# Substitutions in a nanobody against an archaeal RelE/ParE-family toxin

At the heart of this site is a tyrosine on a β-strand, with a glutamate two residues before it and a valine two residues after. The strand offers a binder aromatic, acidic and greasy surface within a short stretch, and lysines lie close by. The target is an archaeal type II toxin-antitoxin system toxin of the RelE/ParE family, and the binder is a nanobody.

Target sequence: MIDKENYVVFVSRELEINFENLKENHDLYKNILKAIETLKKDPTSGIKISKKLWPKEYIKKYKITNLWKYNLFNGWRLVYTIKSDQIKIISIIIEWFNHKSYEKRFKY

Starting nanobody: EVQLVESGGGLVQPGGSLRLSCVGSGRTDGIYYTGWYRQAPGQEPEFLARIIAAEPPKYADSVKGRFTISRDLAKSTVYLQMDYLKPEDTAVYYCNAIDFLTMEQAWGQGTQVTVSS

A model of the two together, with the target as the first chain:
């Protein structure tokens, strides 16, 4: 399907507000913007996260069937899932983590 | 379940302006507001404008330069500012959203815009 529309969205309004609040001259804001631009062109640009590592709340609340991480600067990671139908592909940003928080969330 | 409610339609003279609002209420998790469409009687729905995440807004050629889409995330509201209105803009205007949990579109009830002398 060469005409599918590629979207990148935040999993919640609260997360999108948190992203907008990063505008206070954070390099993280700019790096997430670049990640969004890349995911619009190729949703599979990240690295798949093994199913055994998926947080149970992502499975239950968001009905994920895949989970990806996108490496940002300085050990930050953007975690997202891809959903699609016949006419669209949606990359859904679920969270972003610094290195310490990522290890804690994914059972480090 | 989410409810989308459009408002701001009405009768306006050619060259005039209207601002439409689309307010979401109810369940807001899993809903992402996407844009505006319109439908005149006996015609297919026409895409007008879209705003998604941090992307620049996109517009149909027929309204580019005259219509402006915007959002207020805190109020769960999407706006369509319509300037330099023409009689051919007469239609029912709908907002829509994507429920990414179900991948289905949600639609409002529509608001009538009539451009007439």
């Amino acid at each position: 399907m060469i005409d599918k529309e590629n979207y990148v969205v935040f999993v919640s309004r609260e997360l999108e507000i948190n992203f907008e609040n990063l505008k206070e001259n954070h390099d993280l804001y700019k790096n997430i913007l670049k990640a969004i631009e890349t995911l619009k062109k190729d949703p599979t640009s990240g690295i798949k996260i093994s199913k055994k590592l998926w947080p149970k709340e992502y499975i239950k609340k968001y009905k994920i069937t895949n989970l990806w991480k996108y490496n940002l600067f300085n050990g930050w990671r953007l975690v997202y899932t891809i959903k699609s139908d016949q006419i669209k592909i949606i990359s859904i940003i679920i969270e972003w983590f610094n290195h310490k928080s990522y290890e804690k969330r994914f059972k480090y | 379940e989410v409810q989308l409610v459009e408002s701001g339609g009405g009768l306006v003279q050619p060259g005039g302006s209207l601002r439409l609002s689309c307010v979401g209420s109810g369940r807001t998790d899993g809903i992402y507001y996407t844009g505006w469409y319109r439908q005149a009687p006996g015609q297919e729905p026409e895409f007008l404008a879209r705003i998604i995440a941090a992307e620049p807004p996109k517009y149909a050629d027929s309204v580019k330069g005259r219509f402006t889409i915007s959002r207020d995330l805190a109020k769960s509201t999407v706006y369509l500012q319509m300037d330099y209105l023409k009689p051919e803009d007469t239609a029912v205007y709908y907002c829509n959203a994507i429920d990414f949990l179900t991948m289905e579109q949600a639609w409002g009830q529509g608001t009538q815009v009539t451009v007439s002398s």

The tyrosine is target Tyr7, between Glu5 and Val9. Numbering runs sequentially along each chain, so it differs from standard antibody schemes. The nanobody reaches the target mainly through its three variable loops, CDR1 to CDR3. In the starting model, binder Arg50 pairs with Glu5, Ile52 covers Tyr7, and CDR3 lies along Lys83, Lys88 and Tyr62.

All structures and binding changes described here are computed; none comes from an experiment. Each candidate is compared with the parent sequence, the best design so far.

## 1. Tyr32Phe/Glu55Trp

This candidate changes Tyr32 in CDR1 and Glu55 in CDR2. The result is a large predicted loss, and the parent sequence stays. In the parent model, Tyr32 rests on target Val9, while Glu55 forms a salt bridge with Lys40. The new model places neither replacement with confidence. Giving up the negative charge opposite Lys40 may be part of the cost.

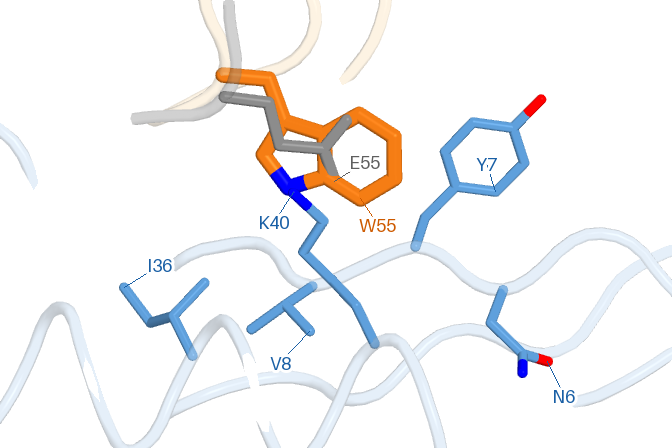
Close-up of Glu55Trp, with the old side chain in gray, the new one in orange and target residues including Tyr7, Ile36 and Lys40 in blue. Dashes in these pictures mark polar contacts in a single prediction; the text follows the consensus of the predictions, so the two can differ.

## 2. Asp29Ile/Tyr32Phe/Ala54Phe/Glu55Trp

The previous pair returns with two additions, Asp29Ile in CDR1 and Ala54Phe in CDR2. Computed binding goes up, and all four substitutions carry forward. Ile29 now packs against target Tyr62, Phe32 keeps the contact with Val9, and Trp55 covers Tyr7 and Lys40. Phe54 fills space among Phe10, Phe19, Leu33 and Ile36, where Ala54 had almost no contact. The two additions together separate this candidate from the last one, probably through added hydrophobic contact, but their shares cannot be divided.

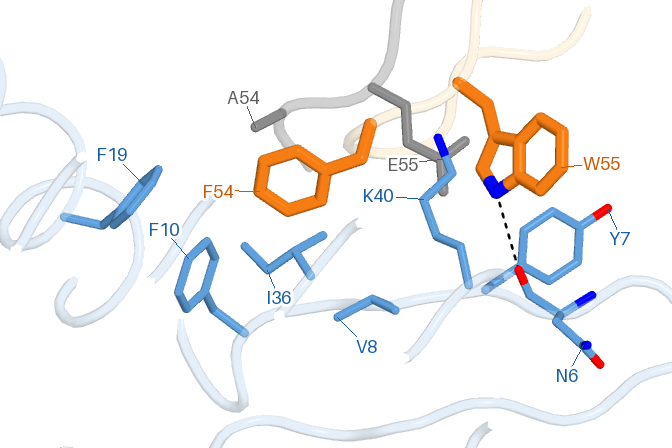
Close-up of Ala54Phe and Glu55Trp, with target residues including Tyr7, Phe10, Ile36 and Lys40 drawn.

## 3. Thr28Met/Ile52Leu/Leu101Asn

One substitution falls in each variable loop. The predicted effect is strongly negative, so the parent sequence stands. Met28 finds no lasting contact, and Leu52 still covers target Tyr7 as Ile52 did. The clearest change is in CDR3, where Leu101 packs on Tyr62 but Asn101 makes only slight contact there. A small polar side chain is probably a poor partner for that aromatic ring.

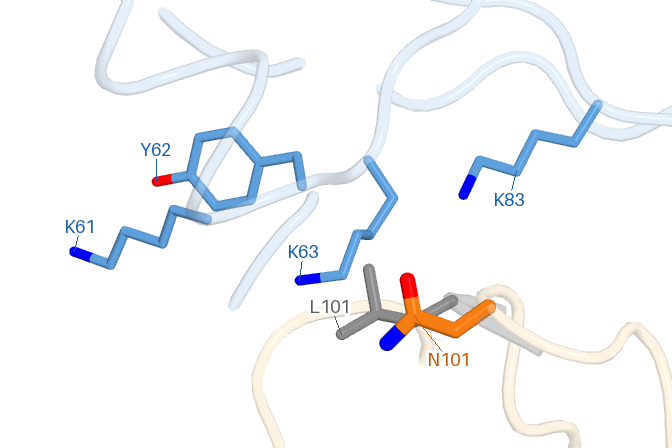
Close-up of Leu101Asn, with target residues Lys61, Tyr62, Lys63 and Lys83 drawn.

## 4. Gly30Leu/Phe54Gln

Here Gly30 in CDR1 and Phe54 in CDR2 are replaced, and computed binding goes down. The parent sequence is kept. Gly30 loses its backbone-to-backbone hydrogen bond with target Val11, and Leu30 adds no steady contact. Gln54 gives up the packing on Phe10, Phe19, Leu33 and Ile36. Polar glutamine likely suits this greasy patch less well than phenylalanine, although either substitution could drive the loss.

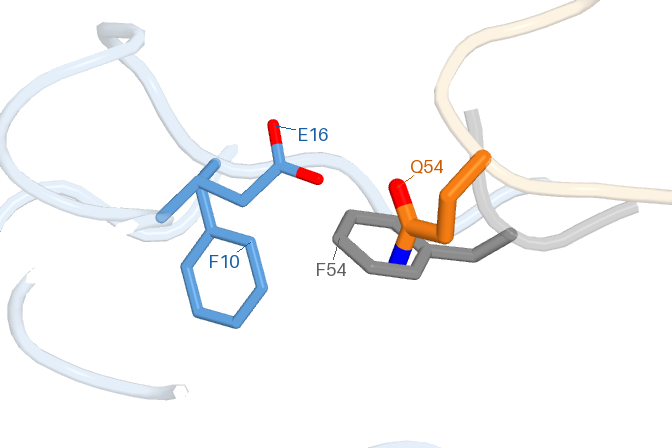
Close-up of Phe54Gln, with the old binder laid onto the new pose and target residues Phe10 and Glu16 drawn.

## 5. Ile31Tyr/Phe32Met

Two neighbors in CDR1 change together, for a predicted gain; both are carried forward. Ile31 had no steady partner, whereas the Tyr31 side chain hydrogen-bonds to Glu16 and to the backbone of Phe10, and packs on Ser12 and Arg13. Met32 loses the contact with Val9. The binder also shifts, bringing Tyr33 onto Glu5, Tyr7 and Lys88. Tyrosine's mix of ring and hydroxyl plausibly suits this polar edge.

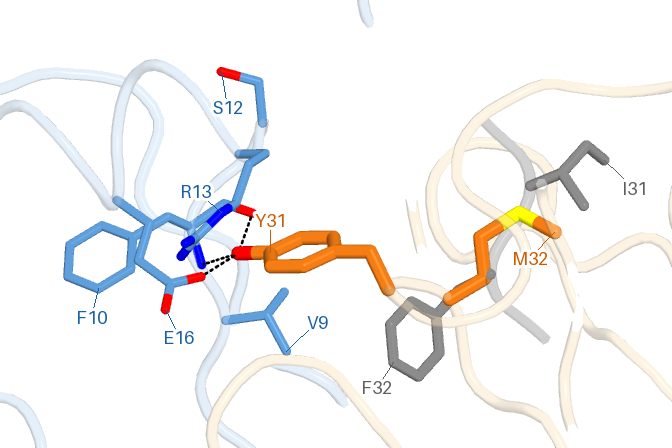
Close-up of Ile31Tyr and Phe32Met, with the old binder laid onto the new pose and target residues including Val9, Phe10, Arg13 and Glu16 drawn.

## 6. Tyr31Asp/Tyr33Ser/Trp55Ile/Met103Leu

This candidate alters two CDR1 tyrosines, Trp55 in CDR2 and Met103 in CDR3. It brings a large predicted loss and is set aside. The parent has Tyr31 on target Glu16, Tyr33 on Glu5 and Tyr7, Trp55 across Tyr7, Ile36 and Lys40, and Met103 over Lys83 to Asp85. None of the replacements is placed reliably. Three aromatic side chains disappear at once, which may explain much of the drop.

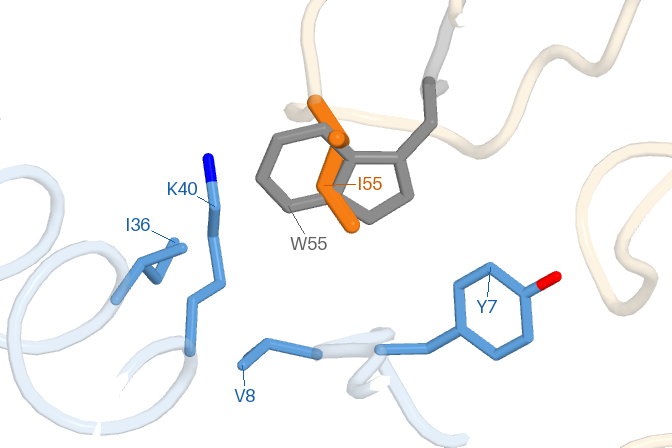
Close-up of Trp55Ile, with target residues Tyr7, Val8, Ile36 and Lys40 drawn.

## 7. Ile52Met/Lys58Asn

Both substitutions are in CDR2. Computed binding goes down sharply, leaving the parent sequence in place. Ile52 packs on target Tyr7 and Val9, and Lys58 forms a salt bridge with Glu5. Neither new side chain has a trustworthy position. Asparagine carries no charge to pair with Glu5, a likely cost, but the effect of Met52 cannot be separated from it.

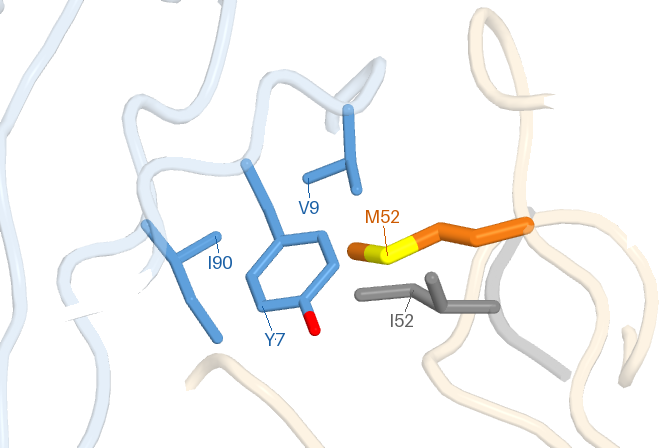
Close-up of Ile52Met, with target residues Tyr7, Val9 and Ile90 drawn.

## 8. Tyr31Ile/Phe54Leu/Phe100Leu

Three aromatic residues, one per variable loop, become aliphatic. The predicted effect is strongly negative, and the parent sequence remains. Ile31 loses every steady contact of Tyr31, including the hydrogen bond to target Glu16. Leu54 still touches Phe10, and Leu100 still touches Val9 and Ile92. The binder moves, and framework Arg71 gains a salt bridge with Glu16. That new pairing evidently does not offset the rest in the prediction, perhaps because Ile31 cannot hydrogen-bond through its side chain.

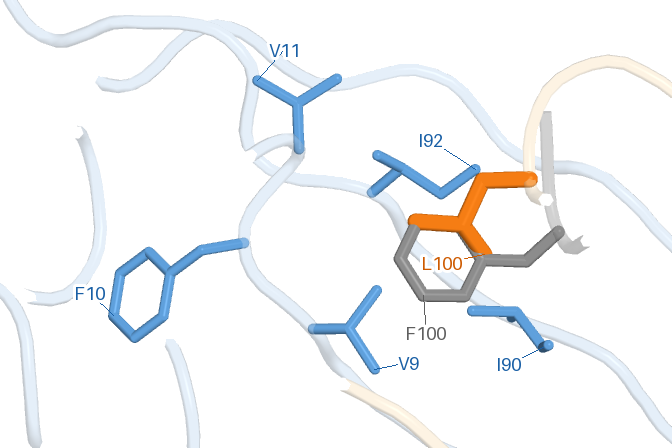
Close-up of Phe100Leu, with target residues including Val9, Val11, Ile90 and Ile92 drawn.

## 9. Tyr33Phe/Phe100Ile

One ring loses its hydroxyl in CDR1, and another is replaced by a branched aliphatic side chain in CDR3. The outcome is a predicted loss, and neither substitution is kept. Phe33 still packs on target Tyr7 and Lys88 but lacks the hydrogen bond to Glu5. Ile100 holds on to Ile92 and gives up Val9 and Ile90. The smaller side chain at 100 probably covers less of the hydrophobic strand surface.

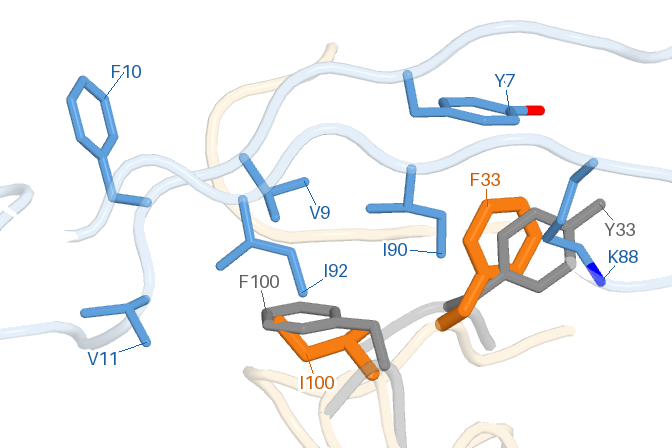
Close-up of Tyr33Phe and Phe100Ile, with target residues including Tyr7, Val9, Lys88 and Ile92 drawn.

## 10. Tyr31Glu/Ile52Thr/Leu101Gln

Each variable loop receives a more polar or charged residue. Computed binding falls by a large margin, so the parent sequence continues. Tyr31 works against target Ser12, Arg13 and Glu16, Ile52 against Tyr7 and Val9, and Leu101 against Tyr62 and Ile92. No replacement is modelled with confidence. Placing a second negative charge near Glu16 may be unfavorable, though three changes are mixed here.

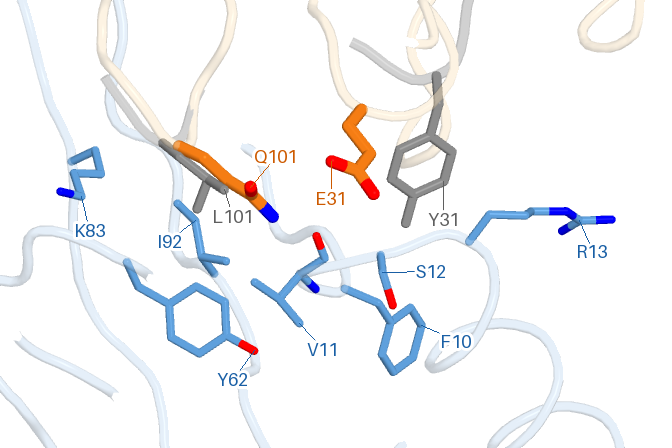
Close-up of Tyr31Glu and Leu101Gln, with the variant laid onto the earlier design's pose and target residues including Phe10, Arg13, Tyr62 and Lys83 drawn.

## 11. Tyr31Phe/Arg50Lys/Ile52Leu

These are conservative swaps, one in CDR1 and two in CDR2. There is a predicted loss, and the parent sequence holds. Phe31 has no steady contact, Lys50 only grazes target Glu5 and Tyr7, and Leu52 keeps Tyr7 but loses Val9. As the pose moves, Ile29 regains Tyr62. Phenylalanine has no hydroxyl to bond with Glu16, a plausible contributor to the loss.

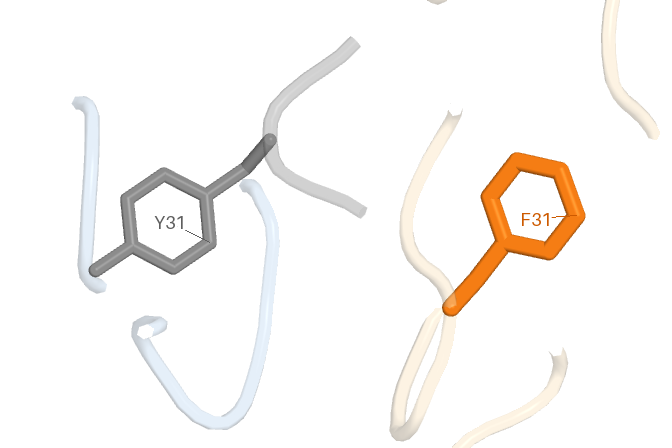
Close-up of Tyr31Phe, with the old binder laid onto the new pose and no target residue close enough to be drawn.

## 12. Ile98Tyr/Leu101Phe/Met103Asp

All three substitutions lie in CDR3. The predicted loss is large, and the parent sequence is retained. Tyr98 still packs on target Lys88, and Phe101 keeps both Tyr62 and the backbone hydrogen bond to Lys83. Asp103 even forms a salt bridge with Lys83. Elsewhere, however, the shifted pose costs Tyr31 its hydrogen bonds to Glu16 and the Phe10 backbone. The local CDR3 contacts alone do not explain the drop.

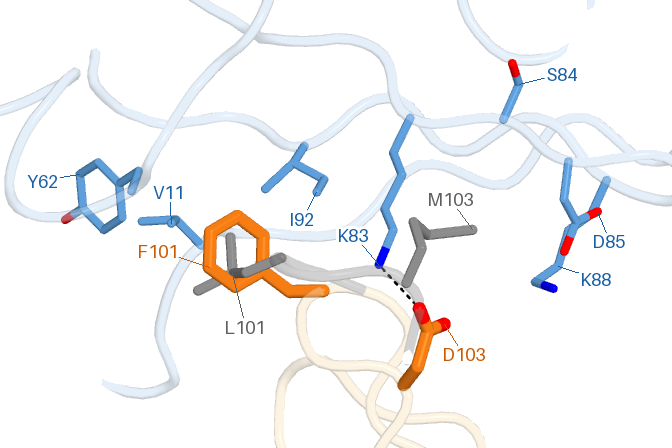
Close-up of Leu101Phe and Met103Asp, with target residues including Tyr62, Lys83, Asp85 and Lys88 drawn.

## 13. Tyr33Gln/Arg50Trp/Ile52Leu

One CDR1 residue and two CDR2 residues change around target Tyr7. The predicted effect is negative and large; the parent sequence stays. Tyr33 and Arg50 both contact Glu5 and Tyr7 in the parent, while Ile52 packs on Tyr7 and Val9. The new side chains cannot be placed confidently. Losing the positive charge of Arg50 opposite Glu5 may matter in this combination, but the model does not isolate it.

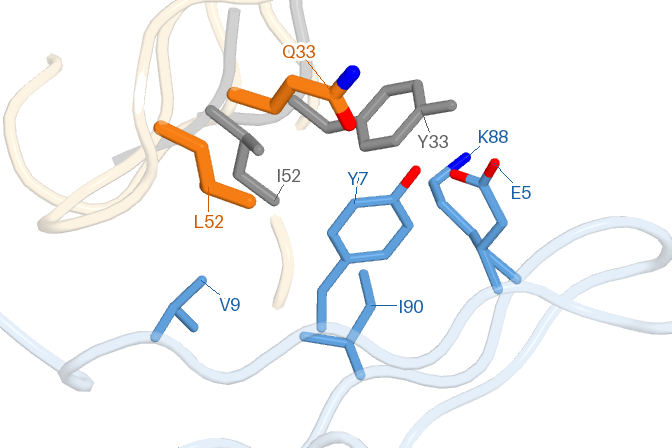
Close-up of Tyr33Gln and Ile52Leu, with target residues including Glu5, Tyr7, Val9 and Lys88 drawn.

## 14. Phe54Tyr/Lys58Gly/Phe100Tyr/Leu101Phe

Two substitutions in CDR2 join two in CDR3. Computed binding drops steeply, and none is adopted. Tyr54 keeps target Phe10 and gains a hydrogen bond to the Val8 backbone, but Gly58 loses the salt bridge with Glu5. Tyr100 retains Val9 without Ile90 or Ile92, while Phe101 still packs on Tyr62. Removing the charge at 58 is a reasonable suspect, alongside the reduced hydrophobic contact at 100.

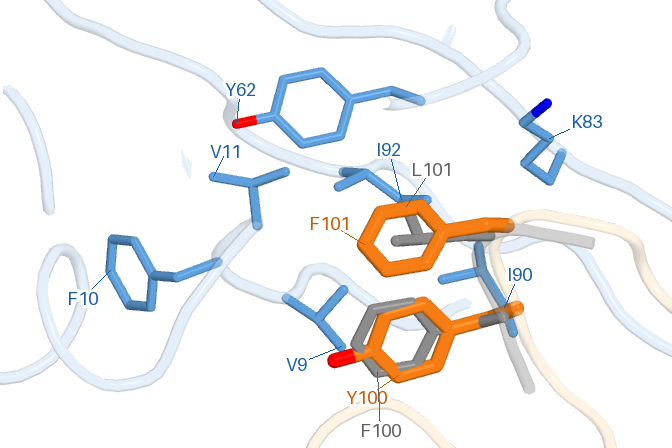
Close-up of Phe100Tyr and Leu101Phe, with target residues including Val9, Tyr62, Lys83 and Ile90 drawn.

## 15. Met32Phe/Arg50Gly/Ala53Gly

CDR1 regains a phenylalanine, and CDR2 receives two glycines. The result is a predicted gain, and all three substitutions carry forward. Phe32 packs on target Val9 and Val11, where Met32 had no steady contact. Gly50 abandons the salt bridge with Glu5, and Gly53 barely meets Val9. Tyr33 also loses Glu5 and Tyr7. The new hydrophobic contact at 32 may help, but the listed contacts do not fully account for the gain.

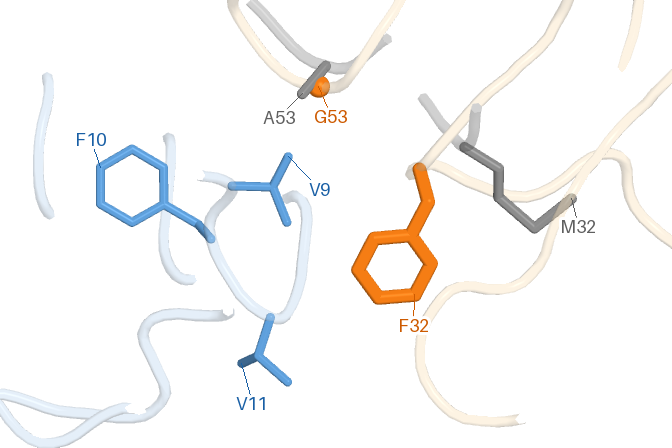
Close-up of Met32Phe and Ala53Gly, with target residues Val9, Phe10 and Val11 drawn.

## 16. Tyr31Ile/Phe54Leu/Phe100Leu

The trio from candidate 8 is tried again on the newer parent sequence. It again gives a large predicted loss and is not kept. Tyr31 now contacts target Ser12, Arg13 and Glu16, Phe54 packs on Phe10, Glu16 and Ile36, and Phe100 covers Val9 and Ile90. The replacements have no dependable placement. Losing three aromatic rings together is a plausible burden in both backgrounds.

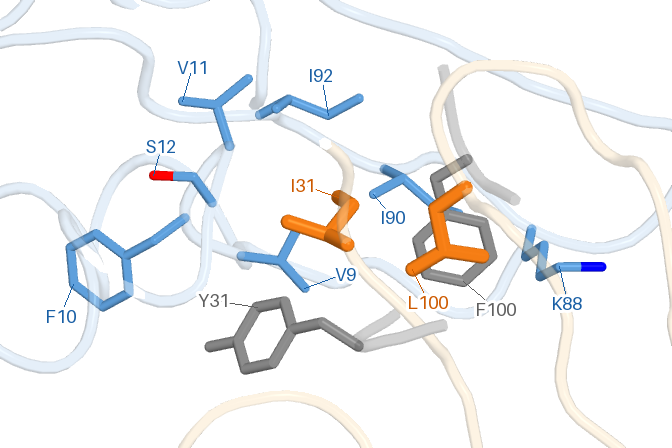
Close-up of Tyr31Ile and Phe100Leu, with target residues including Val9, Ser12, Lys88 and Ile90 drawn.

## 17. Phe54Leu/Ile98Leu/Leu101Trp

One CDR2 substitution accompanies two in CDR3. Computed binding goes down by a wide margin, and the parent sequence remains. Leu54 leaves target Phe10 and Ile36 for Glu16 and Glu20, while Leu98 has no steady contact. Trp101 loses Tyr62 and the backbone hydrogen bond to Lys83, only grazing Lys61. The bulkier tryptophan may not fit where leucine does.

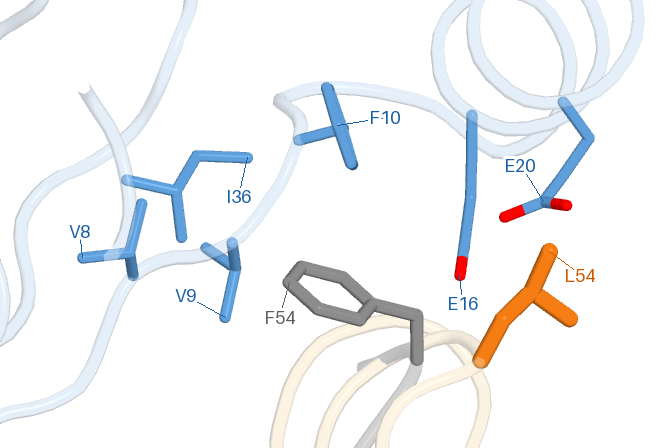
Close-up of Phe54Leu, with target residues including Phe10, Glu16, Glu20 and Ile36 drawn.

## The final design

The best design is the parent sequence left by candidate 15. It differs from the start by Asp29Ile, Ile31Tyr, Tyr32Phe, Arg50Gly, Ala53Gly, Ala54Phe and Glu55Trp. Its predicted gain over the start is large, while confidence in the modelled interface is moderate.

Final nanobody: EVQLVESGGGLVQPGGSLRLSCVGSGRTIGYFYTGWYRQAPGQEPEFLAGIIGFWPPKYADSVKGRFTISRDLAKSTVYLQMDYLKPEDTAVYYCNAIDFLTMEQAWGQGTQVTVSS

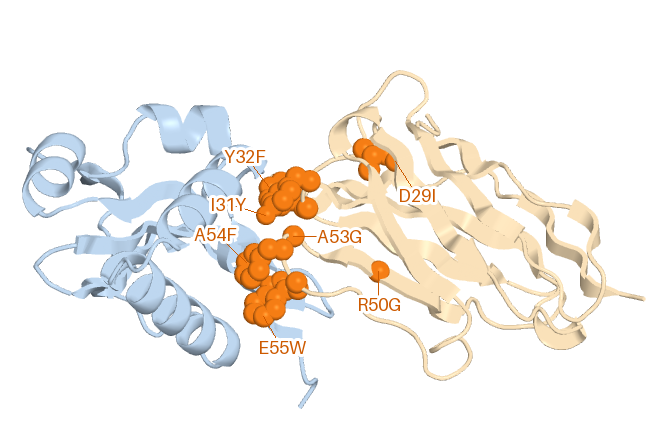
The whole final complex, with the target in pale blue, the binder in pale orange and the side chains that differ from the start as orange spheres.

## What this target wants from a binder

The predictions favor aromatic side chains at several positions. Phe54 suits the patch formed by target Phe10, Glu16 and Ile36; glutamine, leucine and tyrosine all appear in losing combinations. Tyr31 serves Ser12, Arg13 and Glu16 with both ring and hydroxyl, and acidic, aliphatic or phenylalanine replacements accompany losses. Phe32 fits against Val9 and Val11, Trp55 spans Ile36 and Lys40, and Phe100 covers Val9 and Ile90.

Aliphatic residues are favored elsewhere: Ile52 on Tyr7, and Leu101 on Tyr62. At 101, polar and larger aromatic replacements both coincide with losses. Met103, over Lys83 and Asp85, is also best left alone on this evidence.

For charge, Lys58 opposite Glu5 looks worth keeping, since both neutral replacements fall in losing candidates. Arg50 appears dispensable, at least alongside Phe32 and Gly53. A new salt bridge is no guarantee either, as Asp103 shows. Most substitutions were tested in groups, so these are preferences for the next design to test, not settled rules.